# Nanobody interface with a Parcubacteria ribosomal subunit interface protein

A lysine on one helix of the target, a ribosomal subunit interface protein from the Parcubacteria group, reaches into a cluster of acidic and aromatic nanobody side chains. All structures and outcomes here come from modelling, and none has been checked in the laboratory.

Target sequence: MKIDIFAKNLELTNPIGVFIDNKIGGLAKLFRSDEIIKVKVEIARTTKHHRNGDVYHAEGNLNIDGKLVRAEADDSDIRIAITKVKDALQVEIKKFKEKKKDRARQSKE

Starting nanobody (VHH): QVQLQESGGGLVQAGGSLRLSCAVSGIIVSIADMYWYRQAPGKQRELVAIIDSDGITSYADSAKGRFTISRDNTKNTVYLQMDNLKPEDTAVYYCNAEILFDQYWGQGTQVTVSS

A model of the two together, with the target as the first chain:
Amino acid sequence: MKIDIFAKNLELTNPIGVFIDNKIGGLAKLFRSDEIIKVKVEIARTTKHHRNGDVYHAEGNLNIDGKLVRAEADDSDIRIAITKVKDALQVEIKKFKEKKKDRARQSKE
Amino acid sequence: QVQLQESGGGLVQAGGSLRLSCAVSGIIVSIADMYWYRQAPGKQRELVAIIDSDGITSYADSAKGRFTISRDNTKNTVYLQMDNLKPEDTAVYYCNAEILFDQYWGQGTQVTVSS
């Protein structure tokens, strides 16, 4: 699995980079070794006005053999936002794999 | 062999406090990332708090300032101290452990906050 990390309006610190690698990297367990997996993670401090301070945005775009799976989340804590993205990507990957199995079963060829 | 057992839930009035415990066996808590999640009836399970293997804590917006995650490595146990409880906090609370890329879940403990 290859993970590209991009930051907008905030500093990508080494601890945050390691946190992303660990959480998103764990999704590799959902795939076979012969599957090509590319993930783009973007983190940002949003410009939205909030009564209680800054809001952080996290987004994950996962490319599975040319097909895109995407999730995003906002939170005032960047680690929480990243974890929400990992959880959402896991759900979407499982949905993608179930749809792939259903199409294979429905094939008459 | 890995088991997570939540306890400490119950019925409490709004404004009250509860302390949840997650007793862990089969893995060492101090090398795991530990999580509390909750799920209210008819809603998706949501992340509440994180304590990572380095002891760094993070909280969802709904928990900040009211909840505290902690661990006791000698008891191999994780806690969630919940203060100033609100009816919106009513849910089943789940402990989750992550080591490398494996995840383990408890069965949950019910928290009910009456107005």

Numbering runs sequentially along each chain and follows no antibody scheme. The lysine is target K23, met by binder D33, Y35 and E98. Nearby, binder F101 covers target G25, G26 and K29, while binder L47 and I50 rest on target I80 in a second helix.

Every change is in the binder. Each variant is built on and compared with the parent sequence, the best design so far, and its changes carry forward only if it becomes the new parent.

## The CDR2 and CDR3 flanks

The first variant combines D52->L in CDR2 with F101->Y in CDR3, and the predicted gain in binding is large. D52 has no steady partner, whereas leucine lies against target F19, a natural hydrophobic match. Y101 keeps the contacts with target G25, G26 and K29 and adds N22. Binder D61 gains a backbone hydrogen bond to target D75, and binder D33 loses its salt bridge to K23. Either change could be responsible, and both enter the parent sequence.

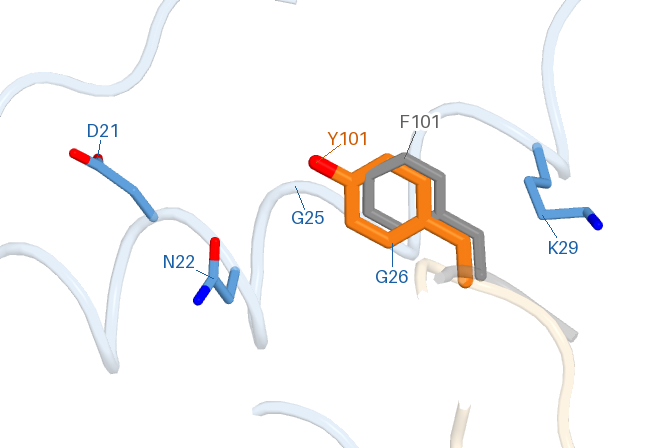
F101->Y beside target N22, G25, G26 and K29, with the old side chain in gray, the new one in orange and target residues in blue. The close-ups each come from a single predicted structure, whose polar contacts are dashed; a bond that most other predictions lack is treated as absent in the text.

With L52->D and L100->G, the hold on the target is expected to loosen sharply. Aspartate trades the contact with target F19 for a salt bridge to R79, and G100 only grazes target N22, where leucine had no steady contact. Binder I56 leaves target R79, and D61 loses hydrogen bonds to target D75 and S76. The salt bridge seems a poor substitute for nonpolar contact, though glycine may also make CDR3 too flexible.

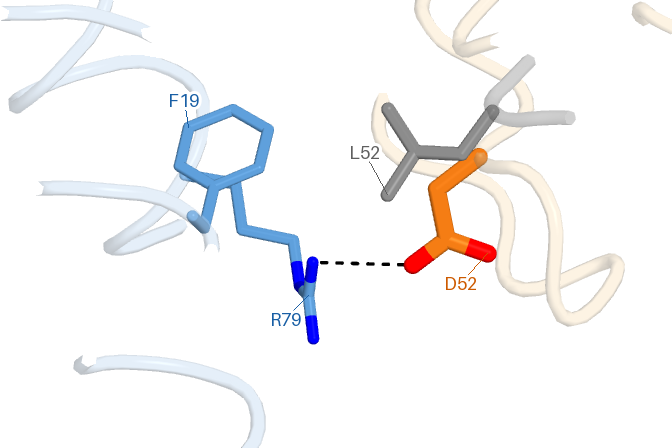
L52->D with target F19 and R79.

The variant bearing I56->T in CDR2 performs about like the parent sequence in the model. Threonine rests against target R79 as isoleucine does, so a smaller, more polar branched side chain appears sufficient. The parent keeps I56.

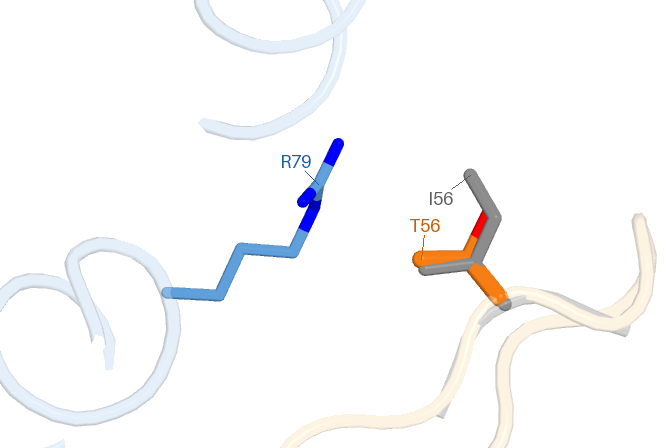
I56->T beside target R79.

## Around target K23 and F19

For E98->Q with Q103->Y, both in CDR3, predicted binding moves downward. The salt bridge from E98 to target K23 becomes a neutral hydrogen bond with some packing, and binder D33 regains its own bridge to that lysine. Position 103 stays peripheral, brushing target K23 and K86 instead of K86 and Q90. Losing the charge at 98 is a plausible cause, but it is not tested alone.

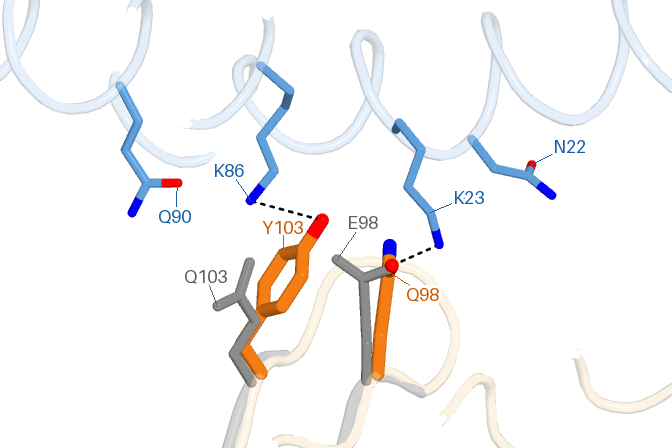
E98->Q and Q103->Y among target N22, K23, K86 and Q90.

The CDR2 variant with I50->T and L52->Y is predicted to bind much less tightly than the parent sequence. The model cannot place it reliably, so its new contacts are unknown. In the parent, I50 lies against target R79 and I80, and L52 against F19. Shrinking one and enlarging the other, while adding hydroxyls to both, may spoil this nonpolar fit.

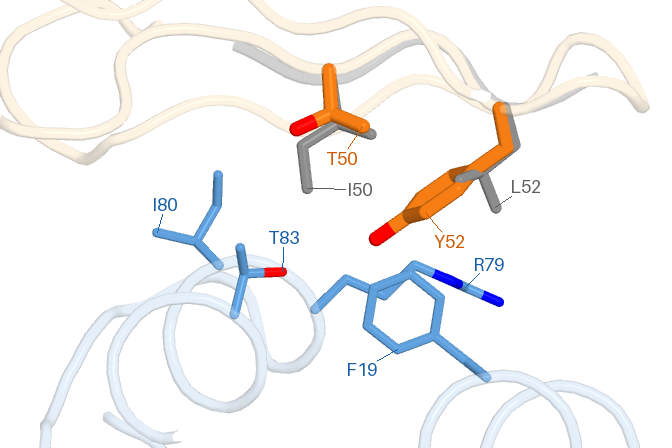
I50->T and L52->Y, laid onto the parent's pose near target F19, R79, I80 and T83.

## CDR3 against target G25, G26 and K29

Judged against the parent sequence, Y101->K with D102->N makes little difference to modelled binding. K101 still covers target G25 and G26 but gives up N22 and K29. At 102, a hydrogen bond replaces the salt bridge to target K29. Neither the ring nor the charge looks essential, although the effects could offset each other.

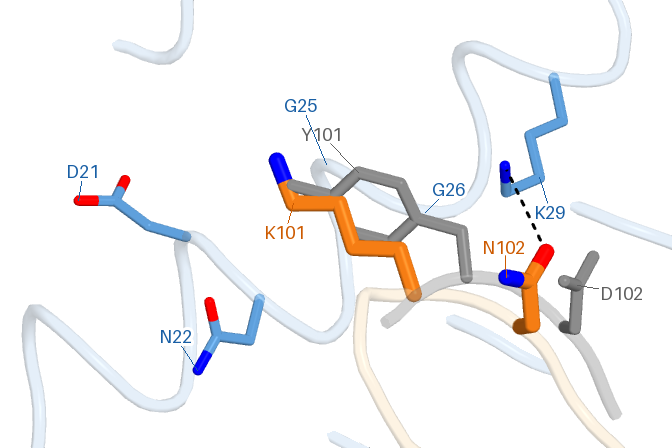
Y101->K and D102->N facing target N22, G25, G26 and K29.

Y101->N together with Q103->V brings a predicted loss of binding. Asparagine gives up the tyrosine's broad contact and only skims target K29, as does V103, which leaves the fringe of K86 and Q90. Glycines leave a helix surface open to close packing, and asparagine may be too short to use it.

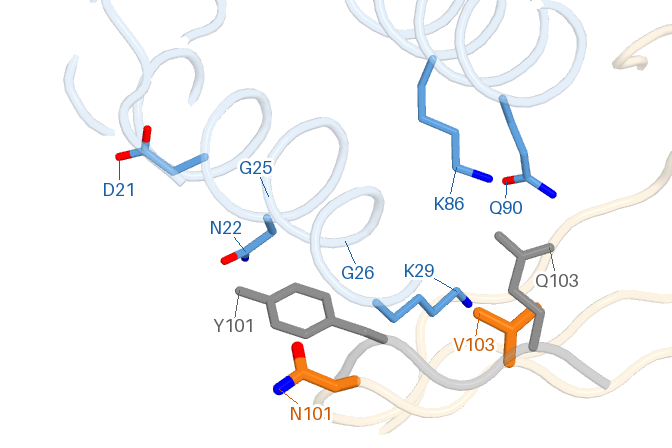
Y101->N and Q103->V with target G25, G26, K29, K86 and Q90.

## Both sides of the site

With L52->F and S58->T in CDR2, the computed grip on the target weakens greatly. No dependable complex emerges. In the parent sequence, L52 meets target F19, while S58 hydrogen-bonds to target D77 and touches I80. Both variants with a ring at 52 fare badly, which suggests limited room, but each carries a second change.

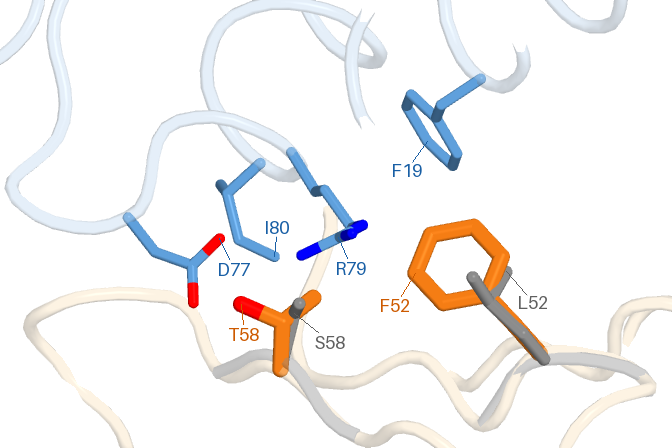
L52->F and S58->T, superimposed on the parent's pose by target F19, D77, R79 and I80.

The variant bearing E98->F and Y101->S falls far below the parent sequence in predicted binding. Its position on the target is uncertain. Phenylalanine cannot replace the salt bridge to target K23, and serine has little with which to cover G25 and G26, so either change could do the damage.

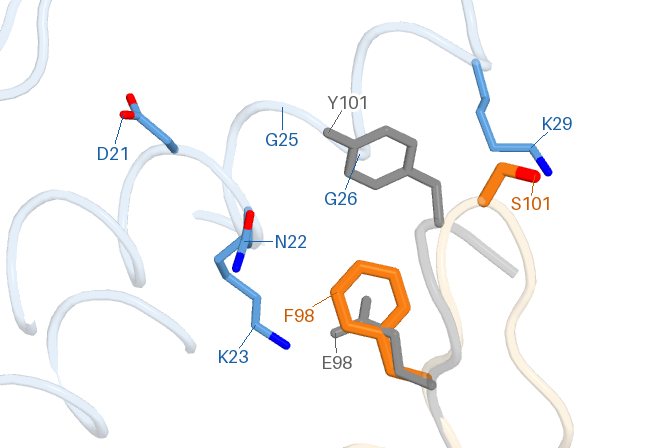
E98->F and Y101->S, laid onto the parent's pose near target K23, G25, G26 and K29.

For S58->R with Y101->E, the prediction points steeply downward, again without a trustworthy structure. Arginine would replace a small partner of target D77 and I80 with a long cation near R79. Glutamate would put an acid near target D21. Crowding and repulsion are both possible, but there are no contacts to confirm them.

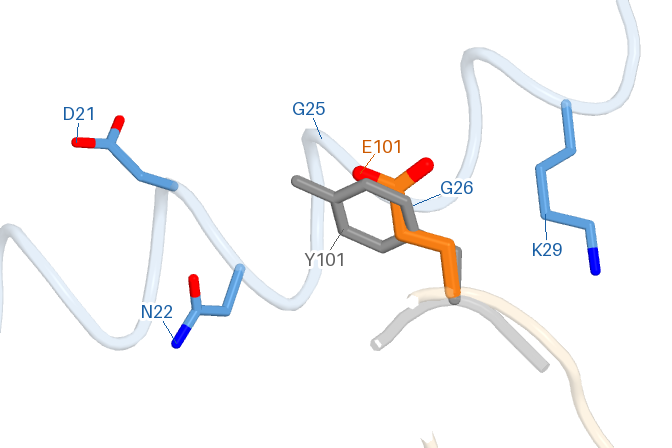
Y101->E with target D21, N22, G25, G26 and K29.

## The K23 helix

The CDR1 variant Y35->D is expected to bind less tightly than the parent sequence. Tyrosine both hydrogen-bonds to target K23 and lies along it, while aspartate hardly reaches it despite the complementary charge. Binder I50 and I56 also lose target R79, and binder K64 picks up target N52. Reach seems to matter more than charge at 35.

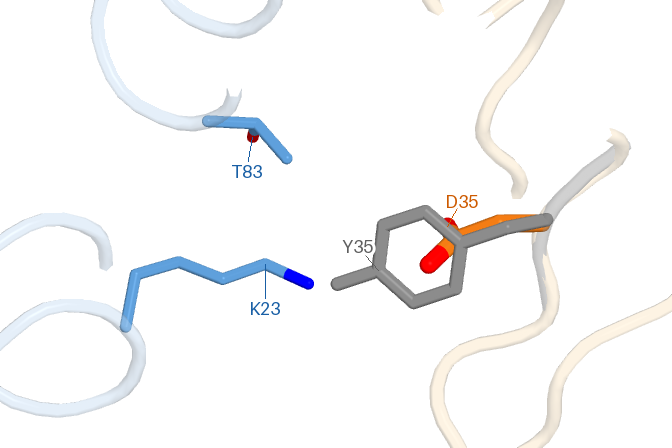
Y35->D near target K23 and T83.

Compared with the parent sequence, L100->A with Y101->Q improves predicted binding. Alanine lightly touches target K29, where leucine has no steady partner. Glutamine covers less of the helix than tyrosine, but it keeps target G26 and hydrogen-bonds to the backbone of N22. That bond may help, as may trimming an idle leucine. Both changes enter the parent sequence.

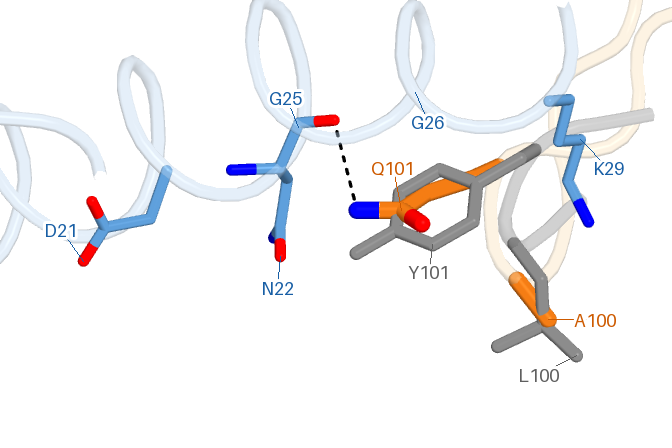
L100->A and Y101->Q beside target N22, G25, G26 and K29.

I50->W with E98->W causes a large predicted loss, and the model finds no convincing placement. Tryptophan is probably hard to fit where I50 meets target R79 and I80, and at 98 it removes the salt bridge to target K23. Every variant that replaces E98 loses ground, though always with another change present.

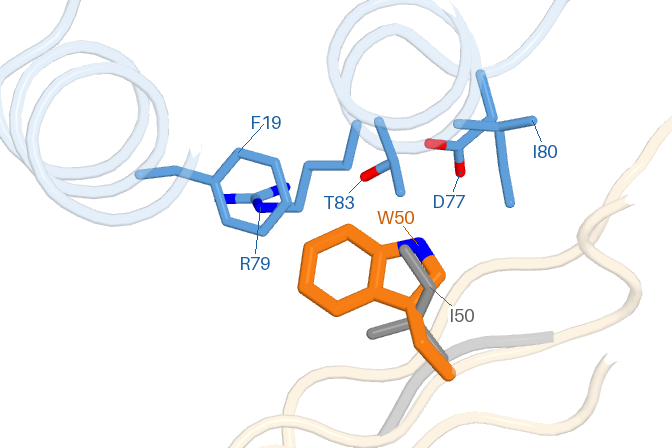
I50->W, overlaid on the parent's pose among target F19, D77, R79, I80 and T83.

With D102->Q, the hold on the target is expected to stay about the same. The salt bridge to target K29 fades to a glancing contact. As with the earlier asparagine, this suggests that the bridge adds little, perhaps because water competes for it. The parent keeps D102.

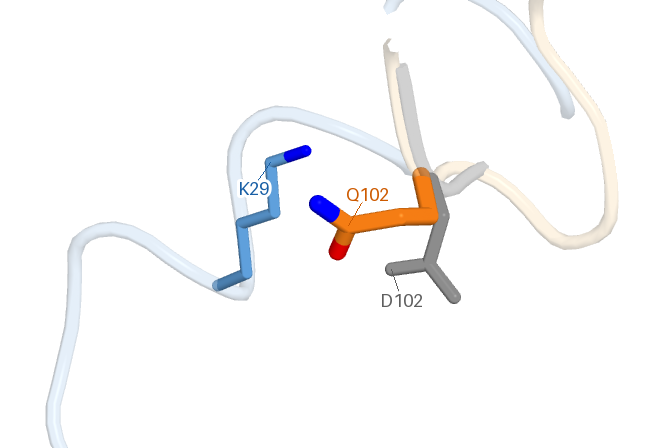
D102->Q opposite target K29.

The variant bearing Q101->R underperforms the parent sequence in predicted binding. Arginine forms a salt bridge to target D21 and lies over N22, G25 and G26, but the hydrogen bond to the N22 backbone disappears. Across the interface, binder D61 loses hydrogen bonds to target D75 and S76. The new bridge may come at the price of the overall fit.

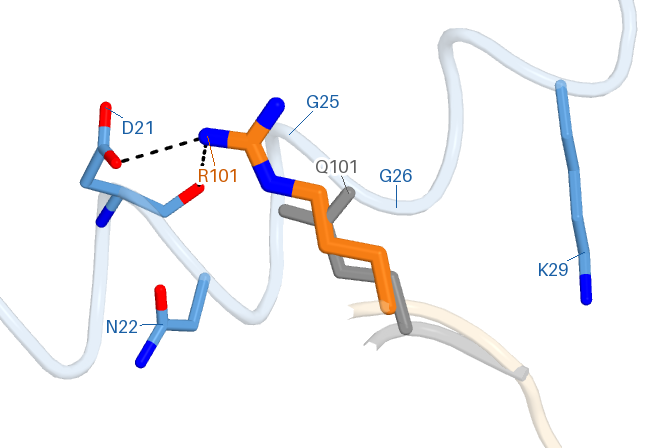
Q101->R with target D21, N22, G25, G26 and K29.

## Around target R79 and T83

For S58->P, predicted binding moves upward. Proline gives up the hydrogen bond to target D77 and nestles against R79 as well as I80. Binder I50 shifts from target R79 to T83, Q101 reaches target K29, and D33 regains its salt bridge to K23, while Y35 keeps only its hydrogen bond there. A compact, rigid ring probably suits this patch and may steady CDR2. The change enters the parent sequence.

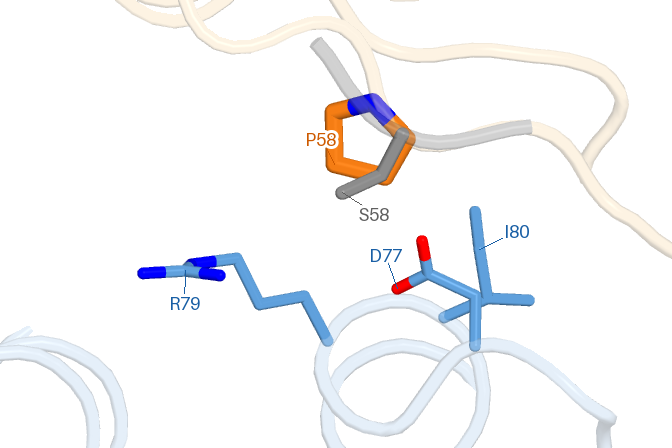
S58->P beside target D77, R79 and I80.

The variant with Y35->W and I56->W is predicted to bind far less tightly than the parent sequence. No reliable binding arrangement is found. Tryptophan removes the hydroxyl that Y35 offers target K23 and adds bulk where I56 meets target R79, and either could be the obstacle.

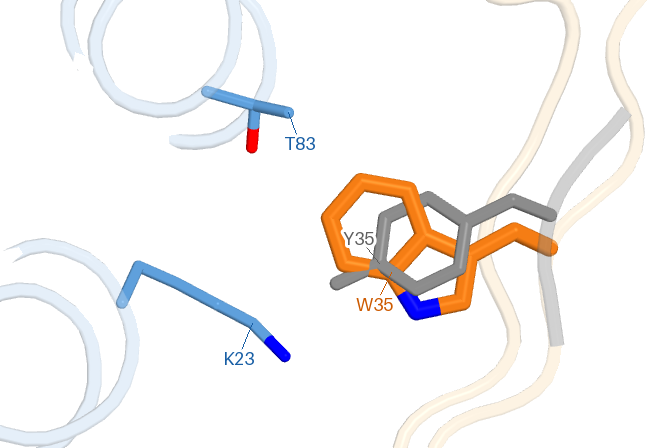
Y35->W, laid onto the parent's pose near target K23 and T83.

## What the target favors

The best design carries D52->L, S58->P, L100->A and F101->Q. Its interface is modelled with confidence, and its predicted binding is far better than that of the starting nanobody.

Final sequence: QVQLQESGGGLVQAGGSLRLSCAVSGIIVSIADMYWYRQAPGKQRELVAIILSDGITPYADSAKGRFTISRDNTKNTVYLQMDNLKPEDTAVYYCNAEIAQDQYWGQGTQVTVSS

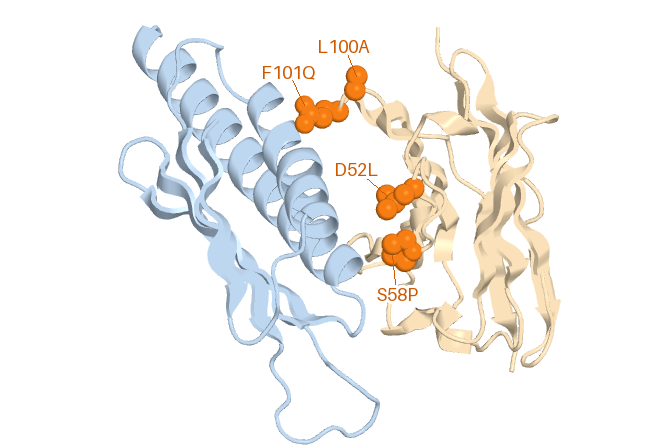
The final complex, with the target in pale blue, the binder in pale orange and side chains that differ from the start as orange spheres.

The predictions favor modestly sized nonpolar side chains in CDR2: L52 against target F19, I50 against I80 and T83, and P58 against R79 and I80. Position 56 accepts isoleucine or threonine. Target K23 is best served by the long hydrogen-bonding reach of binder Y35, with acids at 33 and 98. In CDR3, the favored pairing is alanine at 100 with a glutamine at 101 that reaches the target N22 backbone, while the charge at 102 appears optional.

The framework supplies contacts that no variant changes directly: binder Y37 with target D87, L47 with I80 and T83, D61 with D75 and S76, and K64 with S76.

The predictions argue against aspartate at 35 and arginine at 101. Less directly, since the evidence comes from paired changes, they disfavor aromatic rings at 50, 52 and 56, tryptophan at 35, very short side chains at 101 and loss of the acid at 98. A new salt bridge is not worth pursuing here if it displaces existing packing or hydrogen bonds.